The target was the phosphopantetheine-binding protein of Isosphaera pallida, with the sequence: MNPTSTSGTPVAEIVDMIKRLGKLESLDPSVDFYEAGFSSINALQLLTELEDRFKVTLADDDFIAARTAVALRDLIDAQRR

The starting antibody Fv, with heavy (H:) and light (L:) chains each numbered sequentially, was: VH: EVQLVESGGGVVQPGRSLRLSCAASEFLGSFDFMHWVRQAPGKGLEWVALIIIGIDDKYYADSVKGRFTISRDNSKNTLYLQMNSLRAEDTAVYYCARITLSRRTGGISSDVWGQGTTVTVSS VL: EIVMTQSPAFMSATPGDKVNISCKASQDIDKNLNWYQQKPGEAAIFIIQEASILRPGISPRFSGSGYGTDFTLTINNIESEDAAYYFCLQSYNDRFTFGGGTKVEIK

Predicted starting complex, target first:
């Protein structure tokens, strides 16, 4: 049985956060957002906003390894279970 | 408190290379930013290069891009600046610094500077 | 590259004066403007963060203001130990830039 994300974290909202903080005009949720132009200087603020918005705690190294909006969604969903 | 000690400065001819080192007294966190700032004699401060430790992203001033490389030892307490194709205008005191960002705002919340090491490029 | 323009390049002040140092960014940098003090023969000291937040241990005679492109460092009741070079630094993006500096002398 596949774990389902039917009540999971909306990827579109994570994409919007990354775009806003990284000043990106567009972002495919499956593309490495650092390679798409998201500056690493904004990474800590992204981590903090994700934790505040979704009421989770994400380990620094787990966050750093999650380089796509989809991977961040999956990381957040894993913490909320 | 972390302490930073630069070394590797010296006098070299134009076109030669030097490697600067910056030893940190404590382990650096994943979101710590390390950077090099230089000051030519009688001139202002110029930012040179930056690395974000855990993400390993590197950024350079236009004046040094393609000639300088910032790096760190994966055993973690030493930052390097490899300076190739040195020019007279690279003559400066080079400072290593650590920047900590605010989790709430993303702005610089603190820094620590080393004492500097002097590089002189002259014929 | 974000260009930071400081003015004046040099000023002379008398103890007790109020001085203002301007820093202008070539683009909107929000509040990502930092001020440093460098006394002769010394390393720079971080004095104002995020345009207006005074660093711990820095005299309350120093204050910062501004948002977007126009920023000001203010030194109230200036003292002889305030003779220094003052620099702004933008940290808006991953390629930081300093202003050209303002040398302040005290008579």
């Amino acid at each position: 049985m596949n774990p389902t994300s039917t009540s999971g974290t909306p990827v579109a909202e994570i994409v919007d956060m990354i775009k806003r903080l990284g000043k990106l005009e567009s972002l495919d949720p499956s593309v490495d957002f650092y390679e798409a132009g998201f500056s690493s200087i904004n990474a800590l603020q992204l981590l903090t906003e994700l934790e505040d918005r979704f009421k989770v705690t994400l380990a620094d190294d787990d966050f750093i390894a999650a380089r796509t909006a989809v991977a961040l969604r999956d990381l957040i969903d894993a913490q909320r279970r | 408190e972390v302490q930073l000690v630069e070394s590797g400065g010296g006098v070299v001819q134009p076109g030669r290379s030097l490697r600067l080192s910056c030893a940190a007294s404590e382990f650096l966190g994943s979101f710590d930013f390390m950077h090099w700032v230089r000051q030519a004699p009688g001139k202002g401060l110029e930012w040179v290069a930056l690395i974000i430790i855990g993400i390993d992203d590197k950024y350079y001033a236009d004046s040094v891009k393609g000639r300088f490389t910032i790096s760190r030892d994966n055993s973690k307490n030493t930052l390097y600046l490899q300076m190739n194709s040195l020019r007279a205008e690279d003559t400066a005191v080079y400072y290593c610094a650590r920047i900590t960002l605010s989790r709430r705002t993303g702005g610089i919340s603190s820094d620590v500077w080393g004492q500097g090491t002097t590089v002189t490029v002259s014929s | 590259e974000i260009v930071m323009t400081q003015s004046p390049a040099f000023m002379s002040a008398t103890p007790g004066d109020k001085v203002n140092i301007s820093c202008k960014a070539s683009q909107d940098i929000d509040k990502n403007l930092n001020w440093y003090q460098q006394k002769p023969g010394e390393a720079a000291i971080f004095i104002i963060q995020e345009a207006s937040i005074l660093r711990p241990g820095i005299s309350p005679r120093f204050s910062g203001s501004g948002y977007g492109t126009d920023f000001t460092l203010t030194i109230n009741n200036i003292e002889s130990e305030d003779a220094a070079y003052y620099f702004c630094l933008q940290s808006y993006n991953d390629r930081f830039t300093f202003g050209g500096g303002t040398k302040v002398e005290i008579k």

Every structure and binding outcome described here was computed rather than measured.

## Mutant 1

H:p.Ile55Leu + H:p.Leu101Ile swapped two aliphatic side chains for their isomers. H:Ile55, in CDR-H2, lay against Tyr34, Ser40 and Ile64 (unprefixed residues are the target's), and H:Leu101, in CDR-H3, against Ile41. With both applied, predicted binding was enhanced, and this mutant became the template for further mutations.

Both new residues kept the old partners. Any benefit may have been indirect, since L:Asp30 gained a salt bridge to Lys23 and the H:Arg104 backbone a hydrogen bond to Gln45.

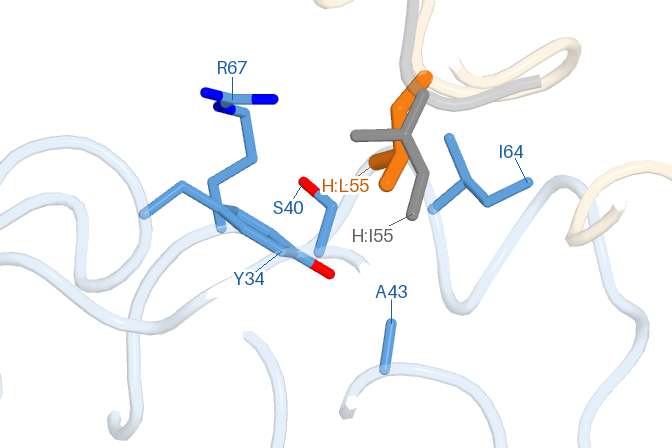
H:p.Ile55Leu beside Tyr34, Ser40 and Ile64, with the old side chain gray, the new one orange and target residues blue. These views use one predicted model apiece and draw its polar contacts as dashes; a bond that most other predictions lack is treated as absent in the text.

## Mutant 2

In H:p.Phe33Met + H:p.Arg103Pro, the outgoing phenylalanine had touched Ser40 and Ile41. The arginine had rested on Leu44, hydrogen-bonded to Thr48 and formed a salt bridge with Glu51. The pair left the binder about as potent as the template in the predictions and was not kept.

H:Met33 retained Ile41, and H:Pro103 only Leu44. Either the arginine's polar bonds were dispensable here or the methionine compensated.

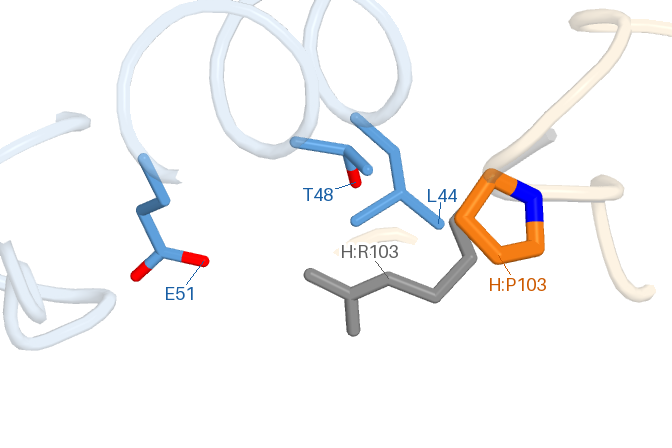
H:p.Arg103Pro with Leu44, Thr48 and Glu51.

## Mutant 3

H:p.Ser30Lys + H:p.Phe33Leu altered CDR-H1, where the serine only grazed Asp60, Asp61 and Ile64, and the phenylalanine met Ser40 and Ile41. Predicted binding rose, making this the new template.

H:Lys30 formed a salt bridge with Asp61 and leaned on Ile64, while H:Leu33 kept Ile41. A long, positively charged side chain plausibly suited this acidic patch, although either mutation could have contributed.

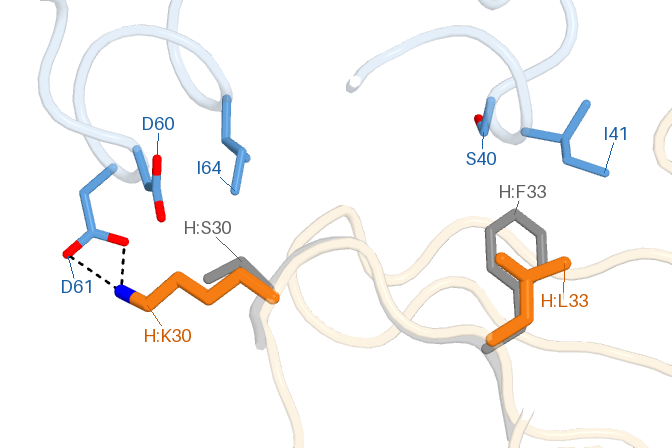
H:p.Ser30Lys + H:p.Phe33Leu with Ser40, Ile41, Asp60, Asp61 and Ile64.

## Mutant 4

H:p.Phe31Tyr + H:p.Gly106Tyr + L:p.Asp94Tyr introduced tyrosines into three loops. H:Phe31 sat among Ala43, Leu44, Leu47, Asp60, Phe63 and Ile64, and H:Gly106 skimmed Ile41 and Gln45. L:Asp94 touched Ser39 and hydrogen-bonded to the backbone of Ser40 and Ile41. The mutant was predicted to bind far worse and was discarded.

No reliable binding arrangement emerged, so new contacts could not be assigned. A hydroxyl in a largely hydrophobic pocket, crowding at the former glycine and loss of the aspartate's bonds were all possible causes.

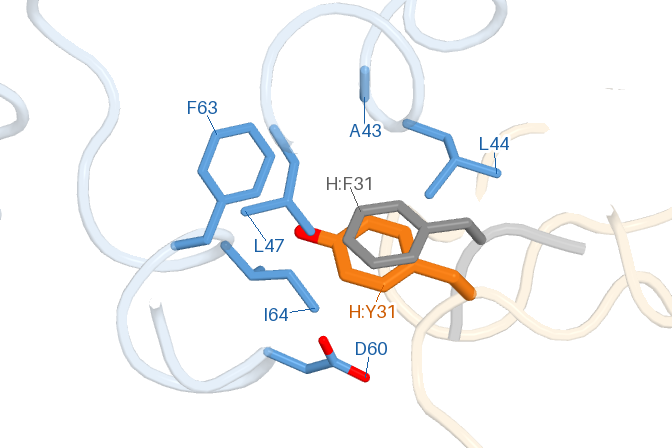
The site of H:p.Phe31Tyr among Ala43, Leu44, Leu47, Asp60, Phe63 and Ile64.

## Mutant 5

H:p.Leu33Phe + H:p.Ile101Leu restored two starting residues at positions that both touched Ile41. With these applied, computed binding was reduced, so the template stood.

Both replacements still reached Ile41. However, L:Asp30 lost its salt bridge to Lys23 and L:Asp94 traded its backbone bonds for one to Ser39, hinting that the light chain sat differently.

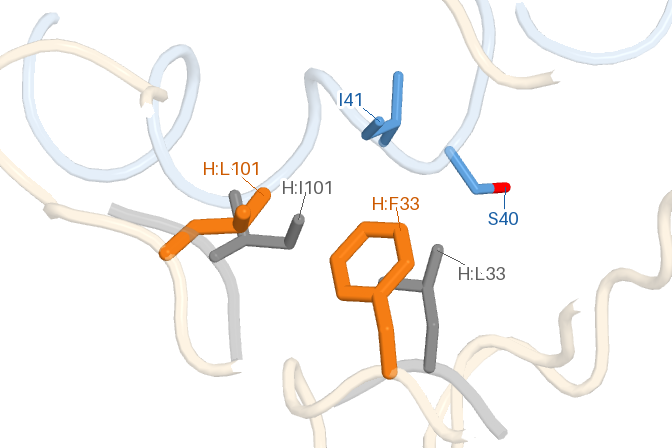
H:p.Leu33Phe + H:p.Ile101Leu next to Ser40 and Ile41.

## Mutant 6

H:p.Ile101Leu + L:p.Asn93Asp again replaced the isoleucine beside Ile41, along with an asparagine that brushed Ser39 and Ile41. The mutant was predicted to be about as potent as the template and was not adopted.

H:Leu101 kept Ile41, which L:Asp93 hardly reached. The light chain lost the same bonds as in mutant 5, this time without evident cost, suggesting that H:Phe33 had been the liability there.

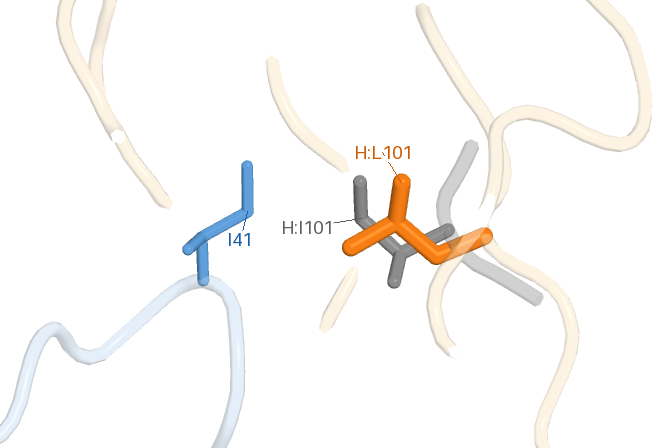
H:p.Ile101Leu beside Ile41.

## Mutant 7

H:p.Leu55His put a polar ring in place of the leucine lying against Tyr34 and Ile64. Predicted binding stayed level, and the leucine remained.

H:His55 kept both partners, touched Ser40 and hydrogen-bonded to Tyr34. The new bond perhaps only repaid the cost of drawing a polar group out of water.

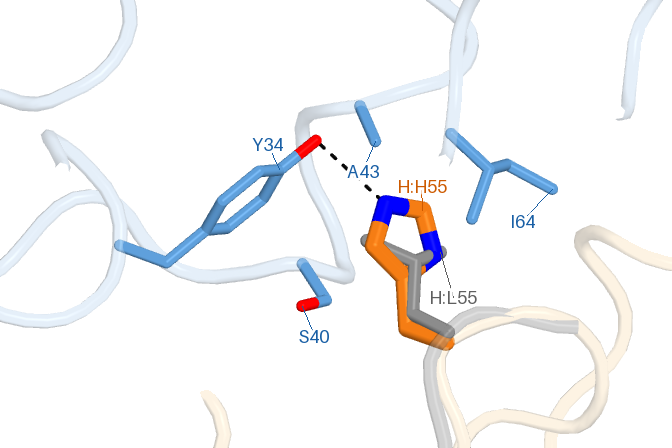
H:p.Leu55His with Tyr34, Ser40 and Ile64.

## Mutant 8

H:p.Leu55Val + H:p.Arg103His shortened two side chains: the leucine on Tyr34 and Ile64, and the arginine spanning Leu44, Thr48 and Glu51. The model had this mutant binding far worse, and it was set aside.

H:Val55 reached only Ser40, and H:His103 made no lasting contact. Since mutant 2 had tolerated losing the arginine's polar bonds, the lost hydrophobic contacts with Tyr34, Ile64 and Leu44 may have mattered more.

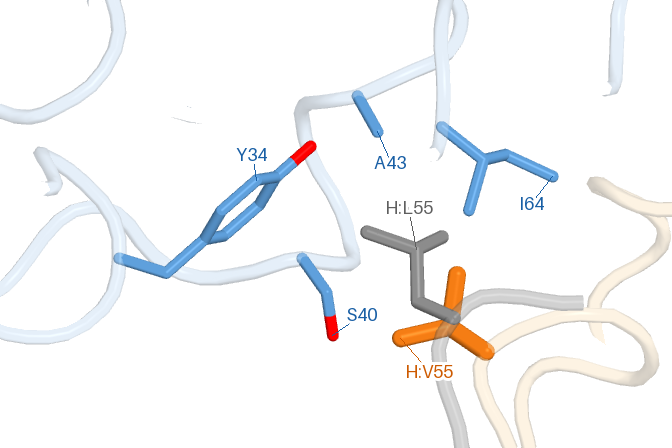
H:p.Leu55Val with Tyr34, Ser40 and Ile64.

## Mutant 9

H:p.Leu33Met + H:p.Gly106Thr + L:p.Tyr92Glu changed the leucine on Ile41, the glycine near Ile41 and Gln45, and a CDR-L3 tyrosine resting against Lys23. With all three applied, predicted binding was reduced, and none was retained.

H:Met33 held Ile41, L:Glu92 formed a salt bridge with Lys23, and H:Thr106 found no stable partner. H:Ile101 left Ile41, and H:Arg103 lost Leu44 and its bond to Thr48. Replacing the flexible glycine may have disturbed CDR-H3 more than the new charge pair could offset.

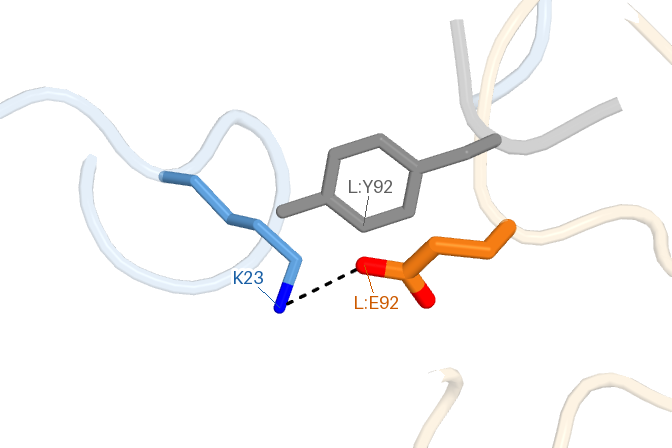
L:p.Tyr92Glu beside Lys23.

## Mutant 10

H:p.Ile52Val trimmed one carbon from a CDR-H2 residue that touched Ser40. This rendered the binder more potent than the template in the predictions, and the mutant took its place.

H:Val52 contacted Ile41 as well as Ser40. H:Leu55 also reached Ser40, and H:Tyr59 bonded to its backbone, although H:Ile101 lost Ile41 and L:Asp30 its salt bridge. The smaller side chain probably let the loop settle more closely around Ser40.

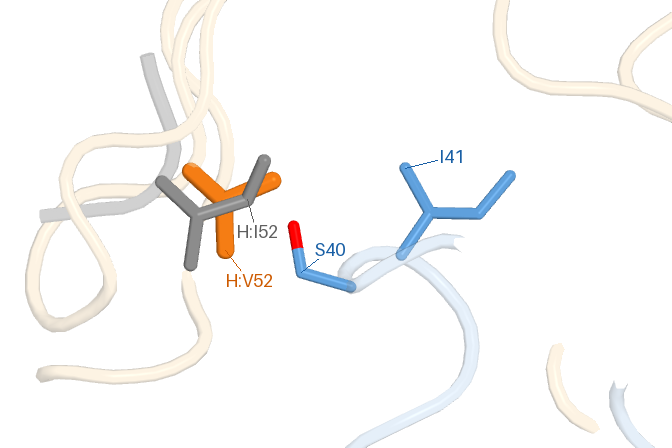
H:p.Ile52Val with Ser40 and Ile41.

## Mutant 11

H:p.Phe31Leu + H:p.Arg104Asn removed the ring nestled among Leu44, Leu47, Phe63 and their neighbours, plus an arginine that bonded to Gln45 through its backbone and paired with Asp52. Computed binding dropped, leaving the template unchanged.

H:Leu31 kept the pocket's hydrophobic partners but lost Asp60. H:Asn104 had no consistent contact, and H:Arg103 let go of Leu44 and Glu51. A less completely filled pocket, a loosened CDR-H3 or both could have been responsible.

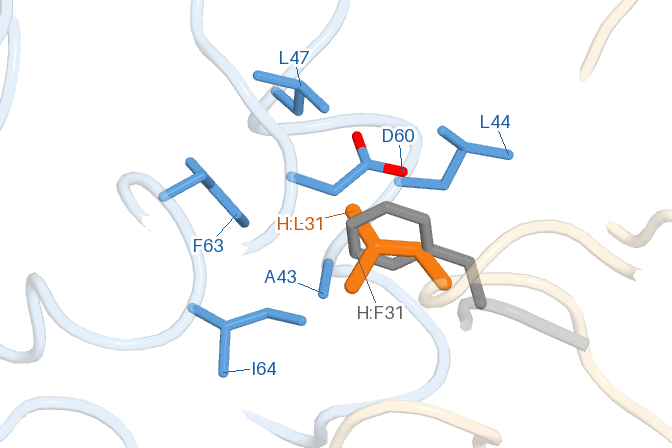
H:p.Phe31Leu among Ala43, Leu44, Leu47, Asp60, Phe63 and Ile64.

## Mutant 12

H:p.Lys30Pro + H:p.Leu33Phe + L:p.Arg95Ser replaced the lysine engaging Asp61 and Ile64, the leucine on Ile41, and an arginine with no regular target contact. The combination was predicted to bind far worse and went no further.

H:Pro30 touched Asp60 and Ile64 but could form no salt bridge, and L:Ser95 stayed uninvolved. H:Phe33 met Ser40 and Ile41, while H:Val52 lost Ile41. The missing charge and the bulkier ring were both plausible causes.

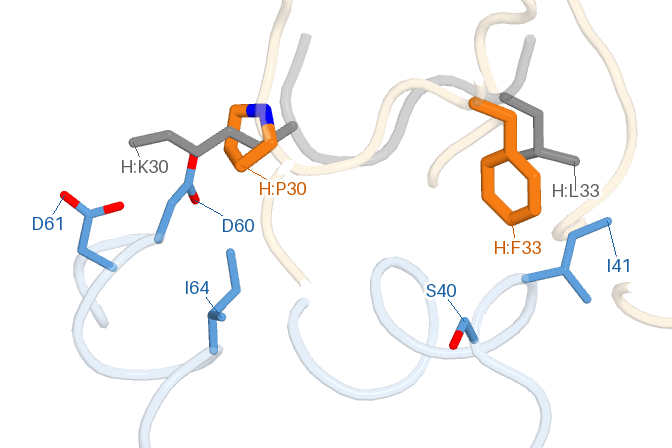
H:p.Lys30Pro + H:p.Leu33Phe with Ser40, Ile41, Asp60, Asp61 and Ile64.

## Mutant 13

H:p.Val52Ile + H:p.Leu55Pro + L:p.Asn93Ser altered the valine on Ser40 and Ile41, the leucine on Tyr34, Ser40 and Ile64, and an asparagine at the fringe of Ile41. With these applied, modelled binding was reduced, and the template was kept.

H:Ile52 and L:Ser93 had the same partners as their predecessors, but H:Pro55 lost Tyr34, and H:Tyr59 lost its bonds to Ser40. Proline may have reshaped CDR-H2, on top of the reversal of the favorable valine mutation.

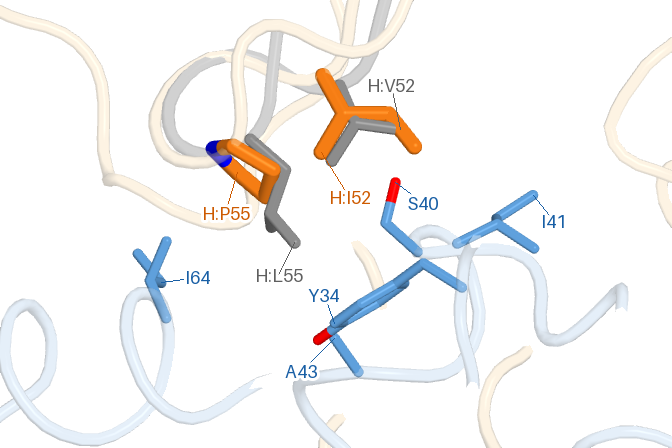
H:p.Val52Ile + H:p.Leu55Pro with Tyr34, Ser40, Ile41 and Ile64.

## Mutant 14

H:p.Arg103Ser + L:p.Asp94Thr neutralized the arginine contacting Leu44, Thr48 and Glu51, and the aspartate that bonded to Ser39 and touched Ile41. The pair made the binder less potent than the template in the predictions and was dropped.

H:Ser103 kept only Leu44, and L:Thr94 only Ile41. Proline had been tolerated at H:103 with that same contact, so the cause may have been serine's smaller hydrophobic surface or the loss of the aspartate.

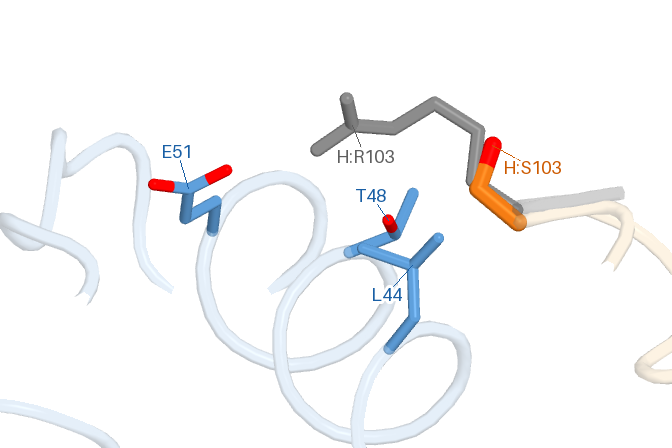
H:p.Arg103Ser with Leu44, Thr48 and Glu51.

## Mutant 15

H:p.Lys30Tyr + H:p.Leu55His placed rings on two sides of Ile64, replacing the lysine paired with Asp61 and the leucine that also touched Tyr34 and Ser40. Predicted binding fell sharply, and neither was carried forward.

H:Tyr30 lay against Asp60, Asp61 and Ile64 without a salt bridge, while H:His55 again bonded to Tyr34. Histidine alone had been neutral on an earlier template, so replacing the lysine was the likelier cause.

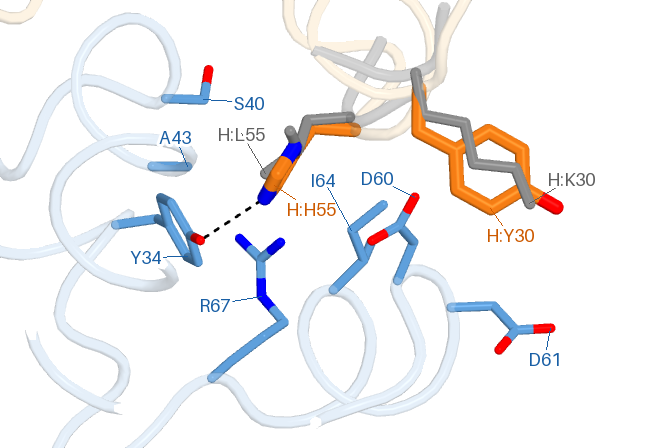
H:p.Lys30Tyr + H:p.Leu55His with Tyr34, Ser40, Asp60, Asp61 and Ile64.

## Mutant 16

H:p.Phe31Trp + H:p.Tyr59Gly + H:p.Gly106Leu changed the phenylalanine in the hydrophobic pocket, the tyrosine hydrogen-bonded to Ser40, and the glycine just within reach of Gln45. This mutant was expected to bind far worse and was rejected.

H:Trp31 kept all the pocket contacts and bonded to Asp60, H:Leu106 reached Leu44 and Thr48, and H:Gly59 lost the target. H:Arg104 meanwhile released Gln45 and Asp52. Despite making new contacts, the added bulk may have displaced CDR-H3.

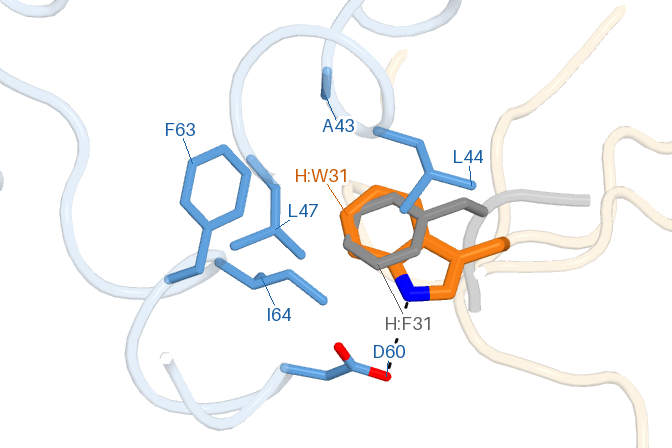
H:p.Phe31Trp among Ala43, Leu44, Leu47, Asp60, Phe63 and Ile64.

## Mutant 17

H:p.Asp57Thr + H:p.Tyr59Thr replaced two CDR-H2 residues that both hydrogen-bonded to Ser40. With these applied, predicted binding was roughly maintained, and the template stayed.

H:Thr57 preserved its bond, whereas H:Thr59 no longer held the target. One polar partner for Ser40 in this loop apparently sufficed, so the tyrosine's lost bonds probably did not explain mutants 13 and 16 by themselves.

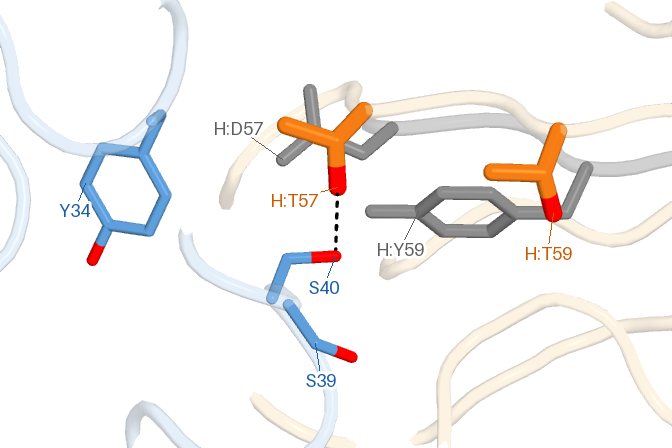
H:p.Asp57Thr + H:p.Tyr59Thr near Tyr34, Ser39 and Ser40.

## Mutant 18

H:p.Leu55Ile + H:p.Lys58Thr + H:p.Ile101Leu reversed both mutations of mutant 1 and replaced a lysine that had no stable target contact. H:Leu55 touched Tyr34, Ser40 and Ile64, while H:Ile101 only brushed Ile41 and Leu44. The set rendered the binder more potent than the template in the predictions, and it was adopted.

H:Ile55 and H:Leu101 kept the same partners, and H:Thr58 stayed off the target, so the contacts did not explain the gain.

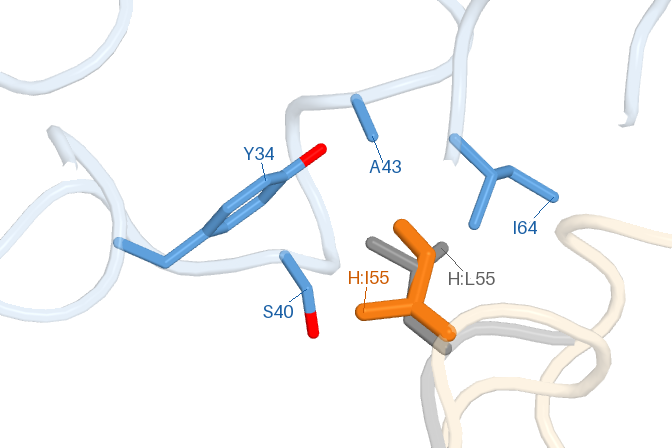
H:p.Leu55Ile with Tyr34, Ser40 and Ile64.

## The final design and the target's preferences

Mutant 18 was the best design overall, with a confidently modelled interface and far better predicted binding than the start. Its net mutations were H:p.Ser30Lys + H:p.Phe33Leu + H:p.Ile52Val + H:p.Lys58Thr, giving: VH: EVQLVESGGGVVQPGRSLRLSCAASEFLGKFDLMHWVRQAPGKGLEWVALIVIGIDDTYYADSVKGRFTISRDNSKNTLYLQMNSLRAEDTAVYYCARITLSRRTGGISSDVWGQGTTVTVSS VL: EIVMTQSPAFMSATPGDKVNISCKASQDIDKNLNWYQQKPGEAAIFIIQEASILRPGISPRFSGSGYGTDFTLTINNIESEDAAYYFCLQSYNDRFTFGGGTKVEIK

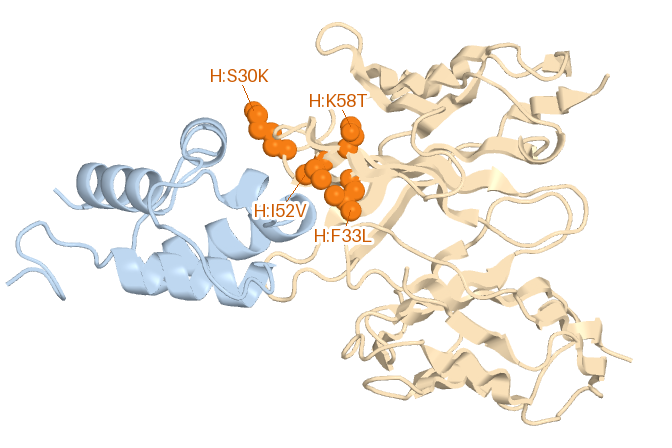
The final complex, with the target pale blue, the binder pale orange and side chains that differ from the start as orange spheres.

The predictions favored phenylalanine at H:31, in the pocket lined by Ala43, Leu44, Leu47, Phe63 and Ile64, and a long positive side chain at H:30, facing Asp61. Around Ser40 and Ile41 they favored modest aliphatic residues, leucine at H:33 and valine at H:52. H:55 did best with enough reach for both Tyr34 and Ile64, as isoleucine, leucine and histidine had.

Polar contacts completed the interface: aspartate or threonine at H:57 for Ser40, L:Asp94 for Ser39, and the H:Arg104 backbone for Gln45. H:Arg103 spanned Leu44, Thr48 and Glu51, although its salt bridge, like the bonds of H:Tyr59, could be lost in some combinations without predicted cost.

The predictions disfavored mutants that replaced H:Phe31, H:Lys30 or L:Asp94, shortened H:55, restored the ring at H:33 or added a side chain at H:Gly106, though each was tested only alongside other mutations. An extra hydrogen bond or salt bridge was no guarantee of better predicted binding, especially when neighboring contacts were lost.